# Side-chain swaps in a nanobody against a Sorangium DUF7716 protein

The binding site on the DUF7716 domain-containing protein from Sorangium poses a mixed chemical problem. Small nonpolar residues on a helix and a phenylalanine in a nearby loop lie among acidic, basic and amide side chains, so a binder must cover nonpolar surface while accommodating the polar groups around it.

Target sequence, possibly one domain of the protein: MGTPLLKEVLQNWQKYEPDDDIYVPSGTIVTLDTPVTILPFDRHRPRRFEDLEYILSFEQVRDAIVGLEAQLRRETSAEERLAAVLHYARYDAFIDPQHVSVGRLRE

Starting nanobody: EVQLVESGGGTVQPGGSLRLSCEVSGTTLRIVAMGWDRQAPGKQRELVATIMSKGQTNYADSVKGRFAISRDKDKNTVYLEMNNLKPEDTAVYYCDVNLYDSYSPTSTLSWGQGTQVTVSS

The predicted pose of the binder on its target:
């Protein structure tokens, strides 16, 4: 059960409850290998508590990924999903699909 | 049952302008994106422009600077203003919408029946 890696969460994003929140260890650079803590929404929980920092809810994860896939017209990789989710968390906006071009390097 | 109704197509001379409209009705699902695709005879369907629910826009390279997508925030209506039209813009233009549902974790793409745009001298 523990603290899944963000890669696993993004590969299986559809299985998580929209109202749950994602926390990461405070002060870390977030990567696919970042361990995450998933907690039910709680209006009294601060954005930073103990050694954790809130990054976004699963409703926002869904928006970011669905929005990116709508623009690309294809399923996305965990790397592409990470870029979309972090952009959404930082800017409250959908990532420009030209900025998630990792898949194009395989031509 | 989602319904998409396109209008505004027609025939214009090169350099002309047209404004397409699409009204989306028959759904209470969340709209994540609205947009326009086109398909010319003998060619594959291509994405022309997209406007995201938060207002961000994206365009195919071939139409950047000439086409503008917009949305009426009070309605589920999307517009495509097409300026400086060229013969290669001749195609059937389809309105599209991405919807998603709290009971299904994936979005669905829906399309209209299309409106013809013809650019000829």
């Amino acid at each position: 059960m523990g603290t899944p890696l963000l890669k696993e969460v993004l590969q299986n994003w559809q299985k998580y409850e929209p109202d749950d929140d994602i926390y990461v260890p405070s002060g870390t650079i977030v990567t696919l290998d970042t361990p995450v803590t998933i907690l039910p929404f709680d209006r009294h929980r601060p954005r930073r508590f103990e050694d954790l920092e809130y990054i976004l809810s699963f409703e926002q994860v869904r928006d970011a990924i669905v929005g990116l896939e709508a623009q690309l017209r294809r399923e996305t990789s965990a790397e592409e999903r990470l870029a979309a989710v972090l952009h959404y968390a930082r800017y409250d906006a959908f990532i420009d699909p030209q900025h998630v071009s990792v898949g194009r390097l395989r031509e | 049952e989602v319904q998409l109704v396109e209008s505004g197509g027609g025939t214009v001379q090169p350099g002309g302008s047209l404004r397409l409209s699409c009204e989306v009705s028959g759904t209470t699902l969340r709209i994540v994106a609205m947009g326009w695709d086109r398909q010319a005879p003998g060619k594959q369907r291509e994405l022309v422009a997209t406007i995201m629910s938060k207002g961000q826009t994206n365009y195919a390279d071939s139409v950047k600077g000439r086409f503008a997508i917009s949305r009426d925030k009070d309605k589920n209506t999307v517009y495509l203003e097409m300026n400086n039209l060229k013969p290669e813009d001749t195609a059937v233009y389809y309105c599209d919408v991405n919807l998603y549902d709290s009971y299904s974790p994936t979005s669905t793409l829906s399309w209209g029946q299309g409106t013809q745009v013809t650019v000829s001298s």

Residues are numbered sequentially along each chain, not by an antibody scheme. All structures and changes in binding described here are computed, not measured.

Initially, the binder's Arg30 forms salt bridges with target Glu59 and Asp63, and its Lys54 with target Asp92. Binder Val32, Met52, Asn98 and Tyr100 cover the target helix from Val66 to Gln71, while binder Asp37 and Asp96 pair with target Arg73. Each mutant is built on and compared with the reference, the best design so far.

## 1. Asn58 to Asp, Pro105 to Ala

Swapping Asn58 to Asp in CDR2 and Pro105 to Ala in CDR3 gives a poorer predicted binder. In the reference, Pro105 rests against target Gln14, and Asn58 grazes target Gln71, Asp96 and Pro97. The new carboxylate may repel the target's Asp96, but the two swaps cannot be separated.

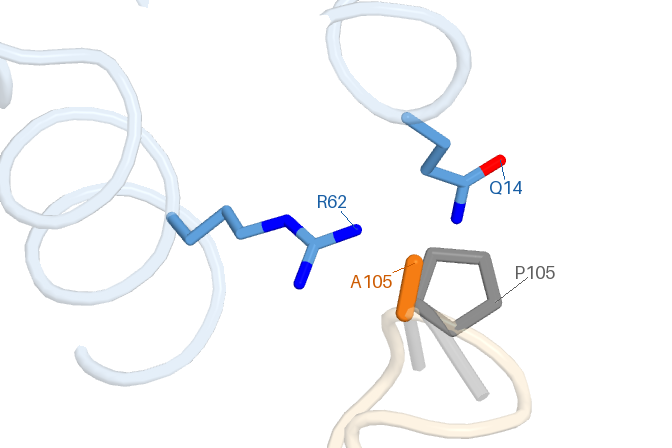
Pro105 to Ala, overlaid on the reference pose near target Gln14 and Arg62, with the old side chain gray, the new one orange and target residues blue. In every panel, a dashed line is a polar contact in that particular model; the text counts only contacts that most of the models share.

## 2. Tyr100 to Met

Tyr100 to Met in CDR3 is predicted to be neutral and is not kept. The tyrosine lies against target Val66. Methionine may supply similar nonpolar contact, although its placement is uncertain.

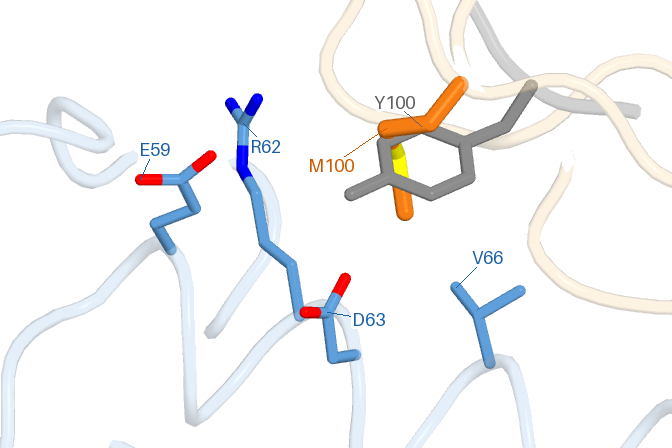
Tyr100 to Met, with target Glu59, Arg62, Asp63 and Val66.

## 3. Lys54 to Ile, Pro105 to Tyr

With Lys54 to Ile and Pro105 to Tyr, predicted affinity decreases. Lys54, in CDR2, lies along target Tyr88 and Phe94 and pairs with Asp92. Isoleucine cannot form that salt bridge, though the bulky tyrosine near target Gln14 could also contribute.

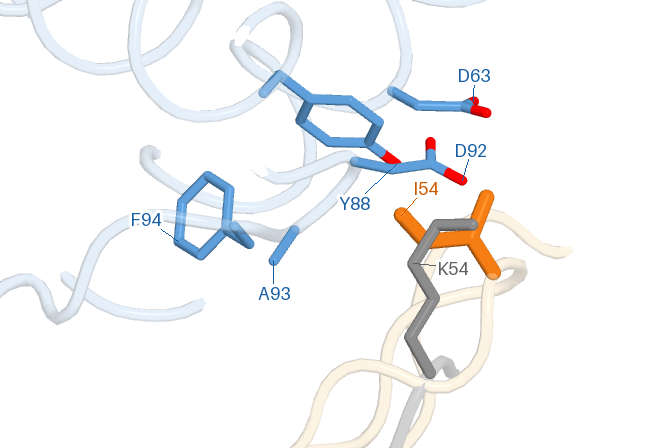
Lys54 to Ile, with target Tyr88, Asp92 and Phe94.

## 4. Arg30 to Ile, Lys54 to Tyr, Tyr100 to Asp

The combination of Arg30 to Ile, Lys54 to Tyr and Tyr100 to Asp is predicted to be deleterious. It removes the positive partners of target Glu59, Asp63 and Asp92 and replaces the ring on target Val66 with a carboxylate. This shift toward negative charge probably suits the acidic site poorly.

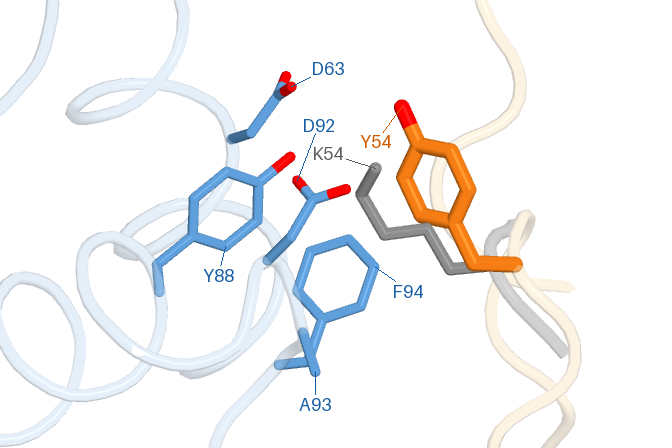
Lys54 to Tyr, overlaid on the reference pose near target Tyr88, Asp92 and Phe94.

## 5. Lys54 to Arg, Thr106 to Asn

The mutant carrying Lys54 to Arg and Thr106 to Asn is a poorer predicted binder. Arginine keeps the charge, but its broad guanidinium group may fit less well beside target Tyr88 and Asp92. Binder Thr106 only brushes target Gln14, yet its swap cannot be excluded as the cause.

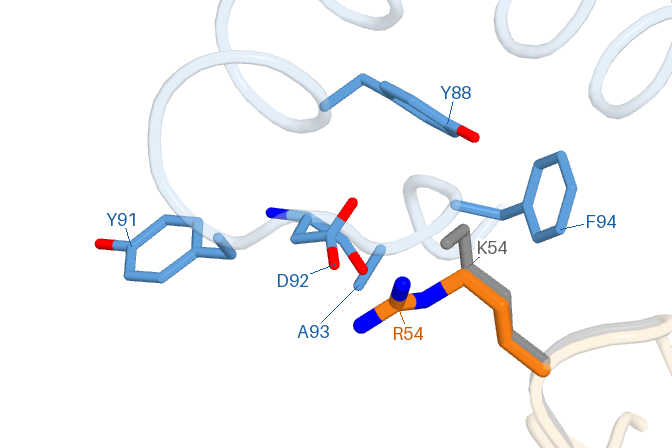
Lys54 to Arg, overlaid on the reference pose near target Tyr88, Tyr91, Asp92 and Phe94.

## 6. Pro105 to Val

Pro105 to Val increases predicted affinity, and this mutant becomes the reference. Where proline leans on target Gln14 alone, valine also reaches Trp13 and Arg62 and makes a backbone hydrogen bond to Gln14. Removing the proline ring frees a backbone NH and may let the loop settle closer. Elsewhere, binder Lys54 gains a hydrogen bond to target Tyr88, while binder Arg30 and Val32 lose their contacts with target Glu59 and Phe94, respectively.

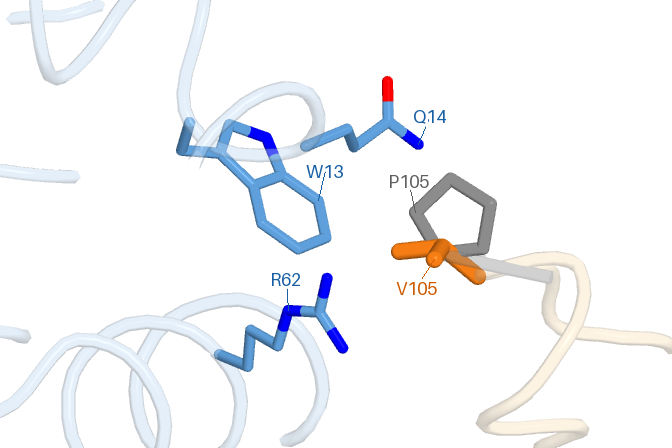
Pro105 to Val, with target Trp13, Gln14 and Arg62.

## 7. Arg30 to Lys, Val32 to Thr, Asn98 to Tyr

Predicted affinity decreases sharply with Arg30 to Lys, Val32 to Thr and Asn98 to Tyr. The original residues contact target Asp63, Val66 and Ala70, respectively. Lysine may pair less well with the acid, and threonine brings a hydroxyl to a nonpolar contact, but no single swap can be blamed.

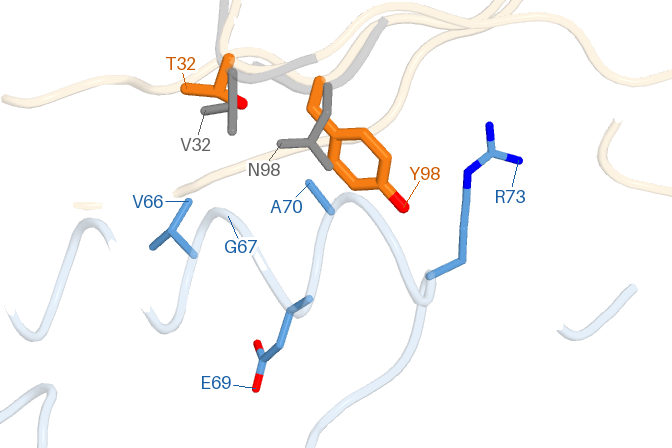
Asn98 to Tyr and Val32 to Thr, overlaid on the reference pose near target Val66, Glu69 and Ala70.

## 8. Arg30 to Asn

On its own, Arg30 to Asn in CDR1 is predicted to be strongly deleterious. Short, neutral asparagine cannot replace the salt bridge to target Asp63, which suggests that this pair anchors the interface.

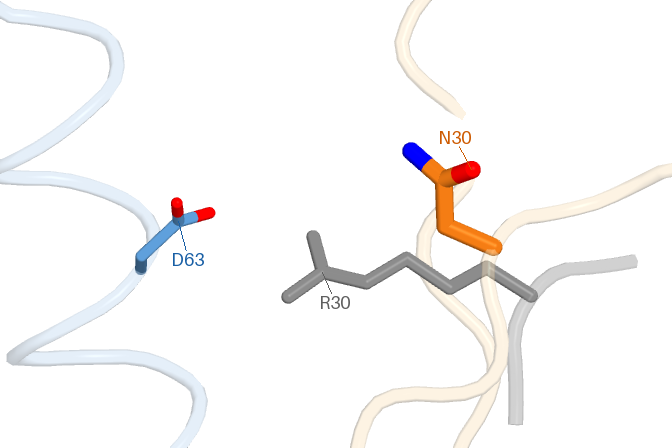
Arg30 to Asn, with target Asp63.

## 9. Tyr100 to Phe, Ser102 to Arg

Tyr100 to Phe with Ser102 to Arg yields a better predicted binder, and both swaps enter the reference. Phenylalanine retains the contact with target Val66. Serine only skims target Arg62, whereas arginine forms a salt bridge with target Glu59, the acid that binder Arg30 released in mutant 6. That pair is the likelier source of the gain, though neither swap is tested alone.

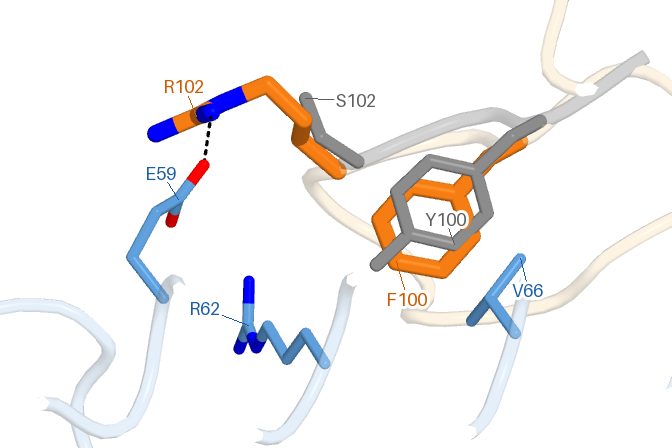
Tyr100 to Phe and Ser102 to Arg, with target Glu59, Arg62 and Val66.

## 10. Met52 to Leu

Met52 to Leu in CDR2 greatly decreases predicted affinity. Methionine fits against target Gly67, Gln71 and Phe94. In this reference, the shorter, branched leucine may fill that space less well, but the mutant cannot be placed reliably enough to tell.

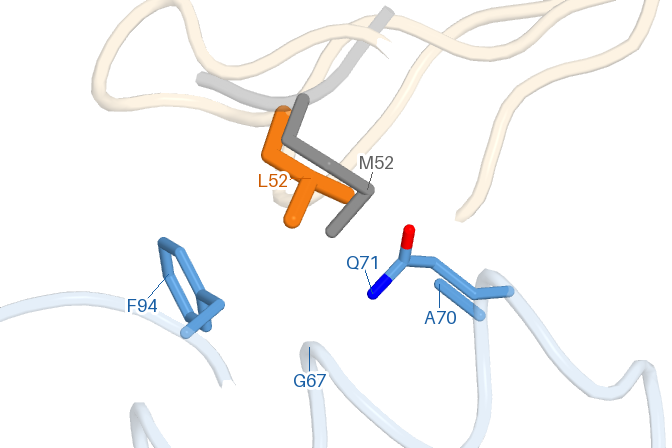
Met52 to Leu, with target Gly67, Ala70, Gln71 and Phe94.

## 11. Val32 to Trp, Met52 to Val, Gln56 to Leu

Together, Val32 to Trp, Met52 to Val and Gln56 to Leu make a much poorer predicted binder. Tryptophan may crowd target Val66, and valine has less reach than methionine. Leucine also cannot reproduce the glutamine side chain's hydrogen bond to the backbone of target Phe94. Any of these could contribute.

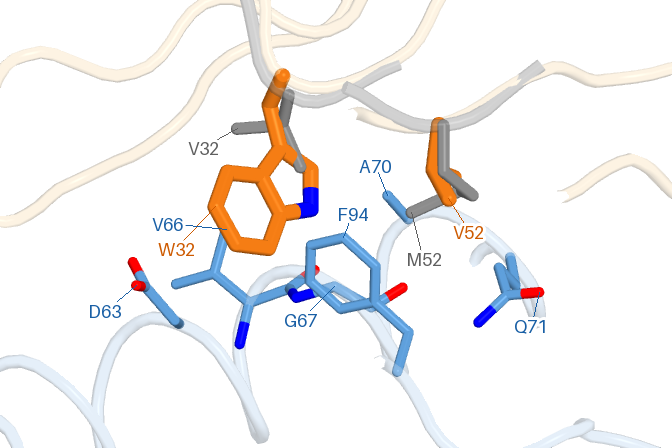
Val32 to Trp and Met52 to Val, overlaid on the reference pose near target Val66, Gly67, Gln71 and Phe94.

## 12. Asn58 to Asp

Asn58 to Asp, now alone, is predicted to be highly deleterious. In the current reference, the asparagine hydrogen-bonds to target Gln71. Aspartate has nearly the same shape, so its charge near target Asp96 is a plausible cause, consistent with mutant 1.

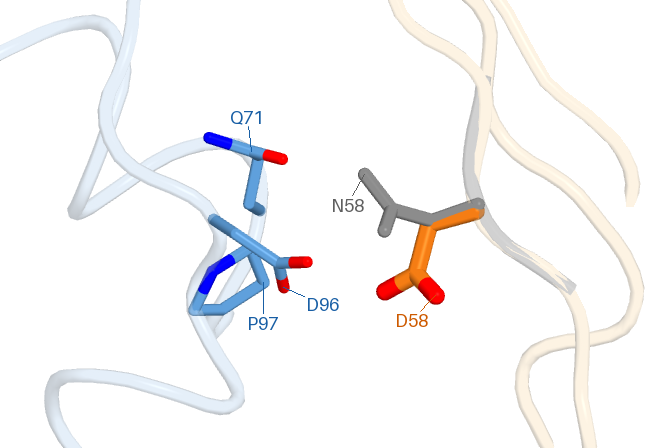
Asn58 to Asp, overlaid on the reference pose near target Gln71, Asp96 and Pro97.

## 13. Ala33 to Leu, Met52 to Leu, Asn98 to Tyr

The set of Ala33 to Leu, Met52 to Leu and Asn98 to Tyr is predicted to be beneficial and is carried forward. In CDR1, Leu33 covers target Ala70 and Gln71, where alanine scarcely reaches Ala70. Binder Tyr98 extends from target Ala70 onto Glu69, and binder Leu52 keeps target Gln71 and Phe94 but leaves Gly67. Hydrogen bonds are lost from binder Lys54 to target Tyr88 and the Asp92 backbone, and from binder Asn58 to target Gln71.

Since Leu52 alone is strongly unfavorable in mutant 10, its effect appears to depend on its neighbors. The larger Leu33 may make up for packing that methionine provided.

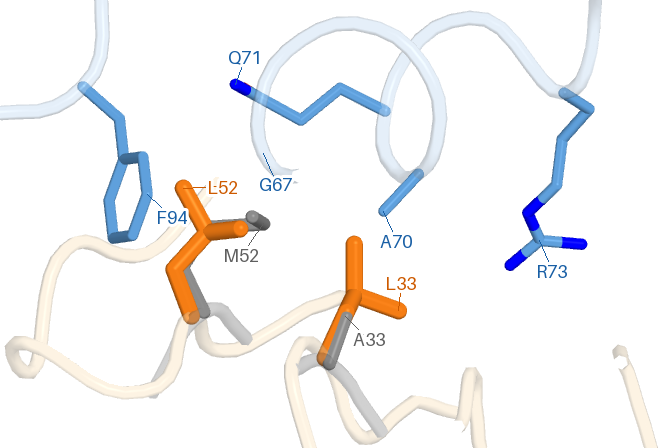
Met52 to Leu and Ala33 to Leu, with target Gly67, Ala70, Gln71 and Phe94.

## 14. Arg30 to Lys, Leu33 to Ala, Val105 to Pro

After Arg30 to Lys, Leu33 to Ala and Val105 to Pro, predicted affinity decreases steeply. The reversions probably give up packing gained around target Ala70 and Trp13. Lysine may also be a weaker partner for target Asp63, although, as in mutant 7, its effect is not isolated.

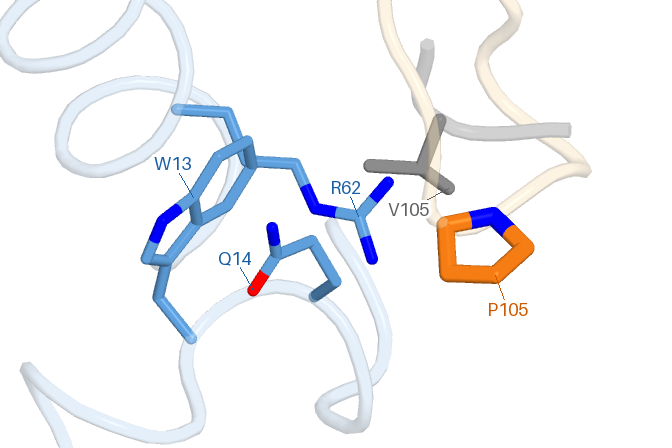
Val105 to Pro, with target Trp13, Gln14 and Arg62.

## 15. Leu52 to Ile, Tyr98 to Phe

Leu52 to Ile with Tyr98 to Phe produces a far poorer predicted binder. One swap moves a branch point beside target Gln71 and Phe94, and the other removes a hydroxyl from the ring on target Glu69 and Ala70. The reference contacts do not explain so large an effect.

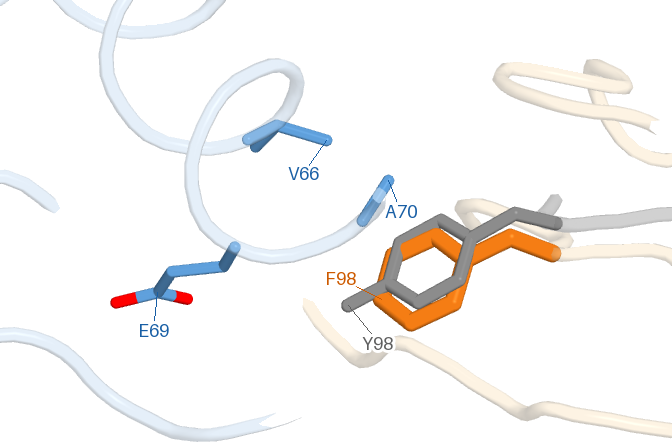
Tyr98 to Phe, with target Val66, Glu69 and Ala70.

## 16. Gln56 to Ile, Tyr98 to Phe, Val105 to Trp

Combining Gln56 to Ile, Tyr98 to Phe and Val105 to Trp is predicted to be strongly deleterious. Isoleucine lacks the amide that bonds to the target's Phe94 backbone, and tryptophan may be too large beside target Trp13 and Arg62. Phe98 recurs from mutant 15, which casts suspicion on it without establishing a cause.

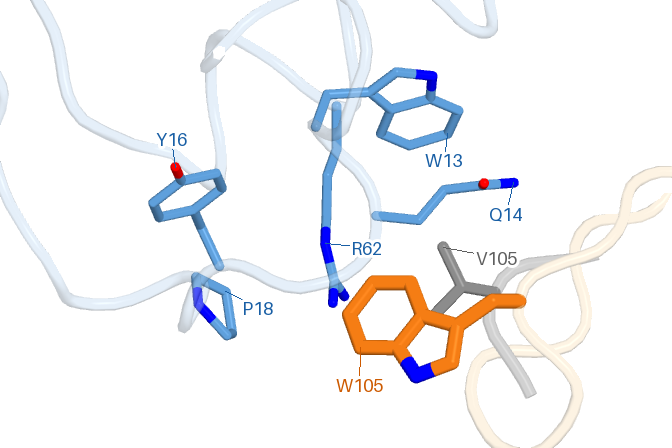
Val105 to Trp, overlaid on the reference pose near target Trp13, Gln14, Tyr16 and Arg62.

## What the predictions favor

Mutant 13 is the best design overall and a far better predicted binder than the start, with a moderately confident modelled interface. It carries Ala33 to Leu, Met52 to Leu, Asn98 to Tyr, Tyr100 to Phe, Ser102 to Arg and Pro105 to Val.

Final nanobody: EVQLVESGGGTVQPGGSLRLSCEVSGTTLRIVLMGWDRQAPGKQRELVATILSKGQTNYADSVKGRFAISRDKDKNTVYLEMNNLKPEDTAVYYCDVYLFDRYSVTSTLSWGQGTQVTVSS

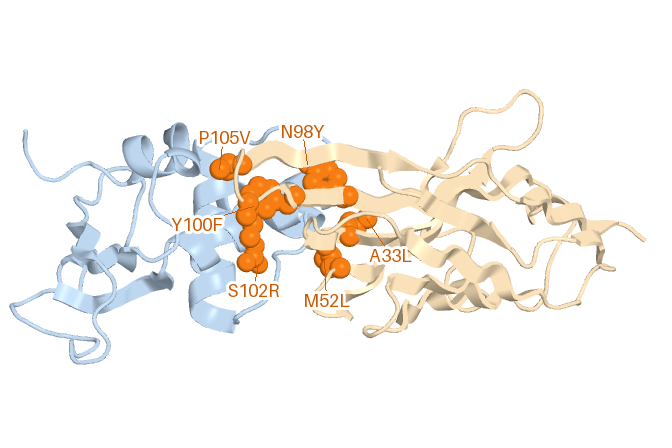
The final complex, with the target pale blue, the binder pale orange and side chains that differ from the start as orange spheres.

The predictions favor positive side chains opposite the target's acids: binder Arg30 at Asp63, Lys54 at Asp92 and Arg102 at Glu59. Conversely, binder Asp96 pairs with target Arg73. The target helix is best covered by nonpolar and aromatic residues, namely binder Val32, Leu33, Leu52, Tyr98 and Phe100, with Leu52 favored only in the company of Leu33 and Tyr98. Valine suits binder position 105, and the favored designs all keep Gln56 bonded to the target's Phe94 backbone.

The clearest things to avoid in the binder are a short neutral residue at 30, an acid at 58 and an unaccompanied Met52 to Leu. Replacing Val32, Lys54 or Gln56, or removing the Tyr98 hydroxyl, also looks unfavorable, though that evidence comes only from combined swaps.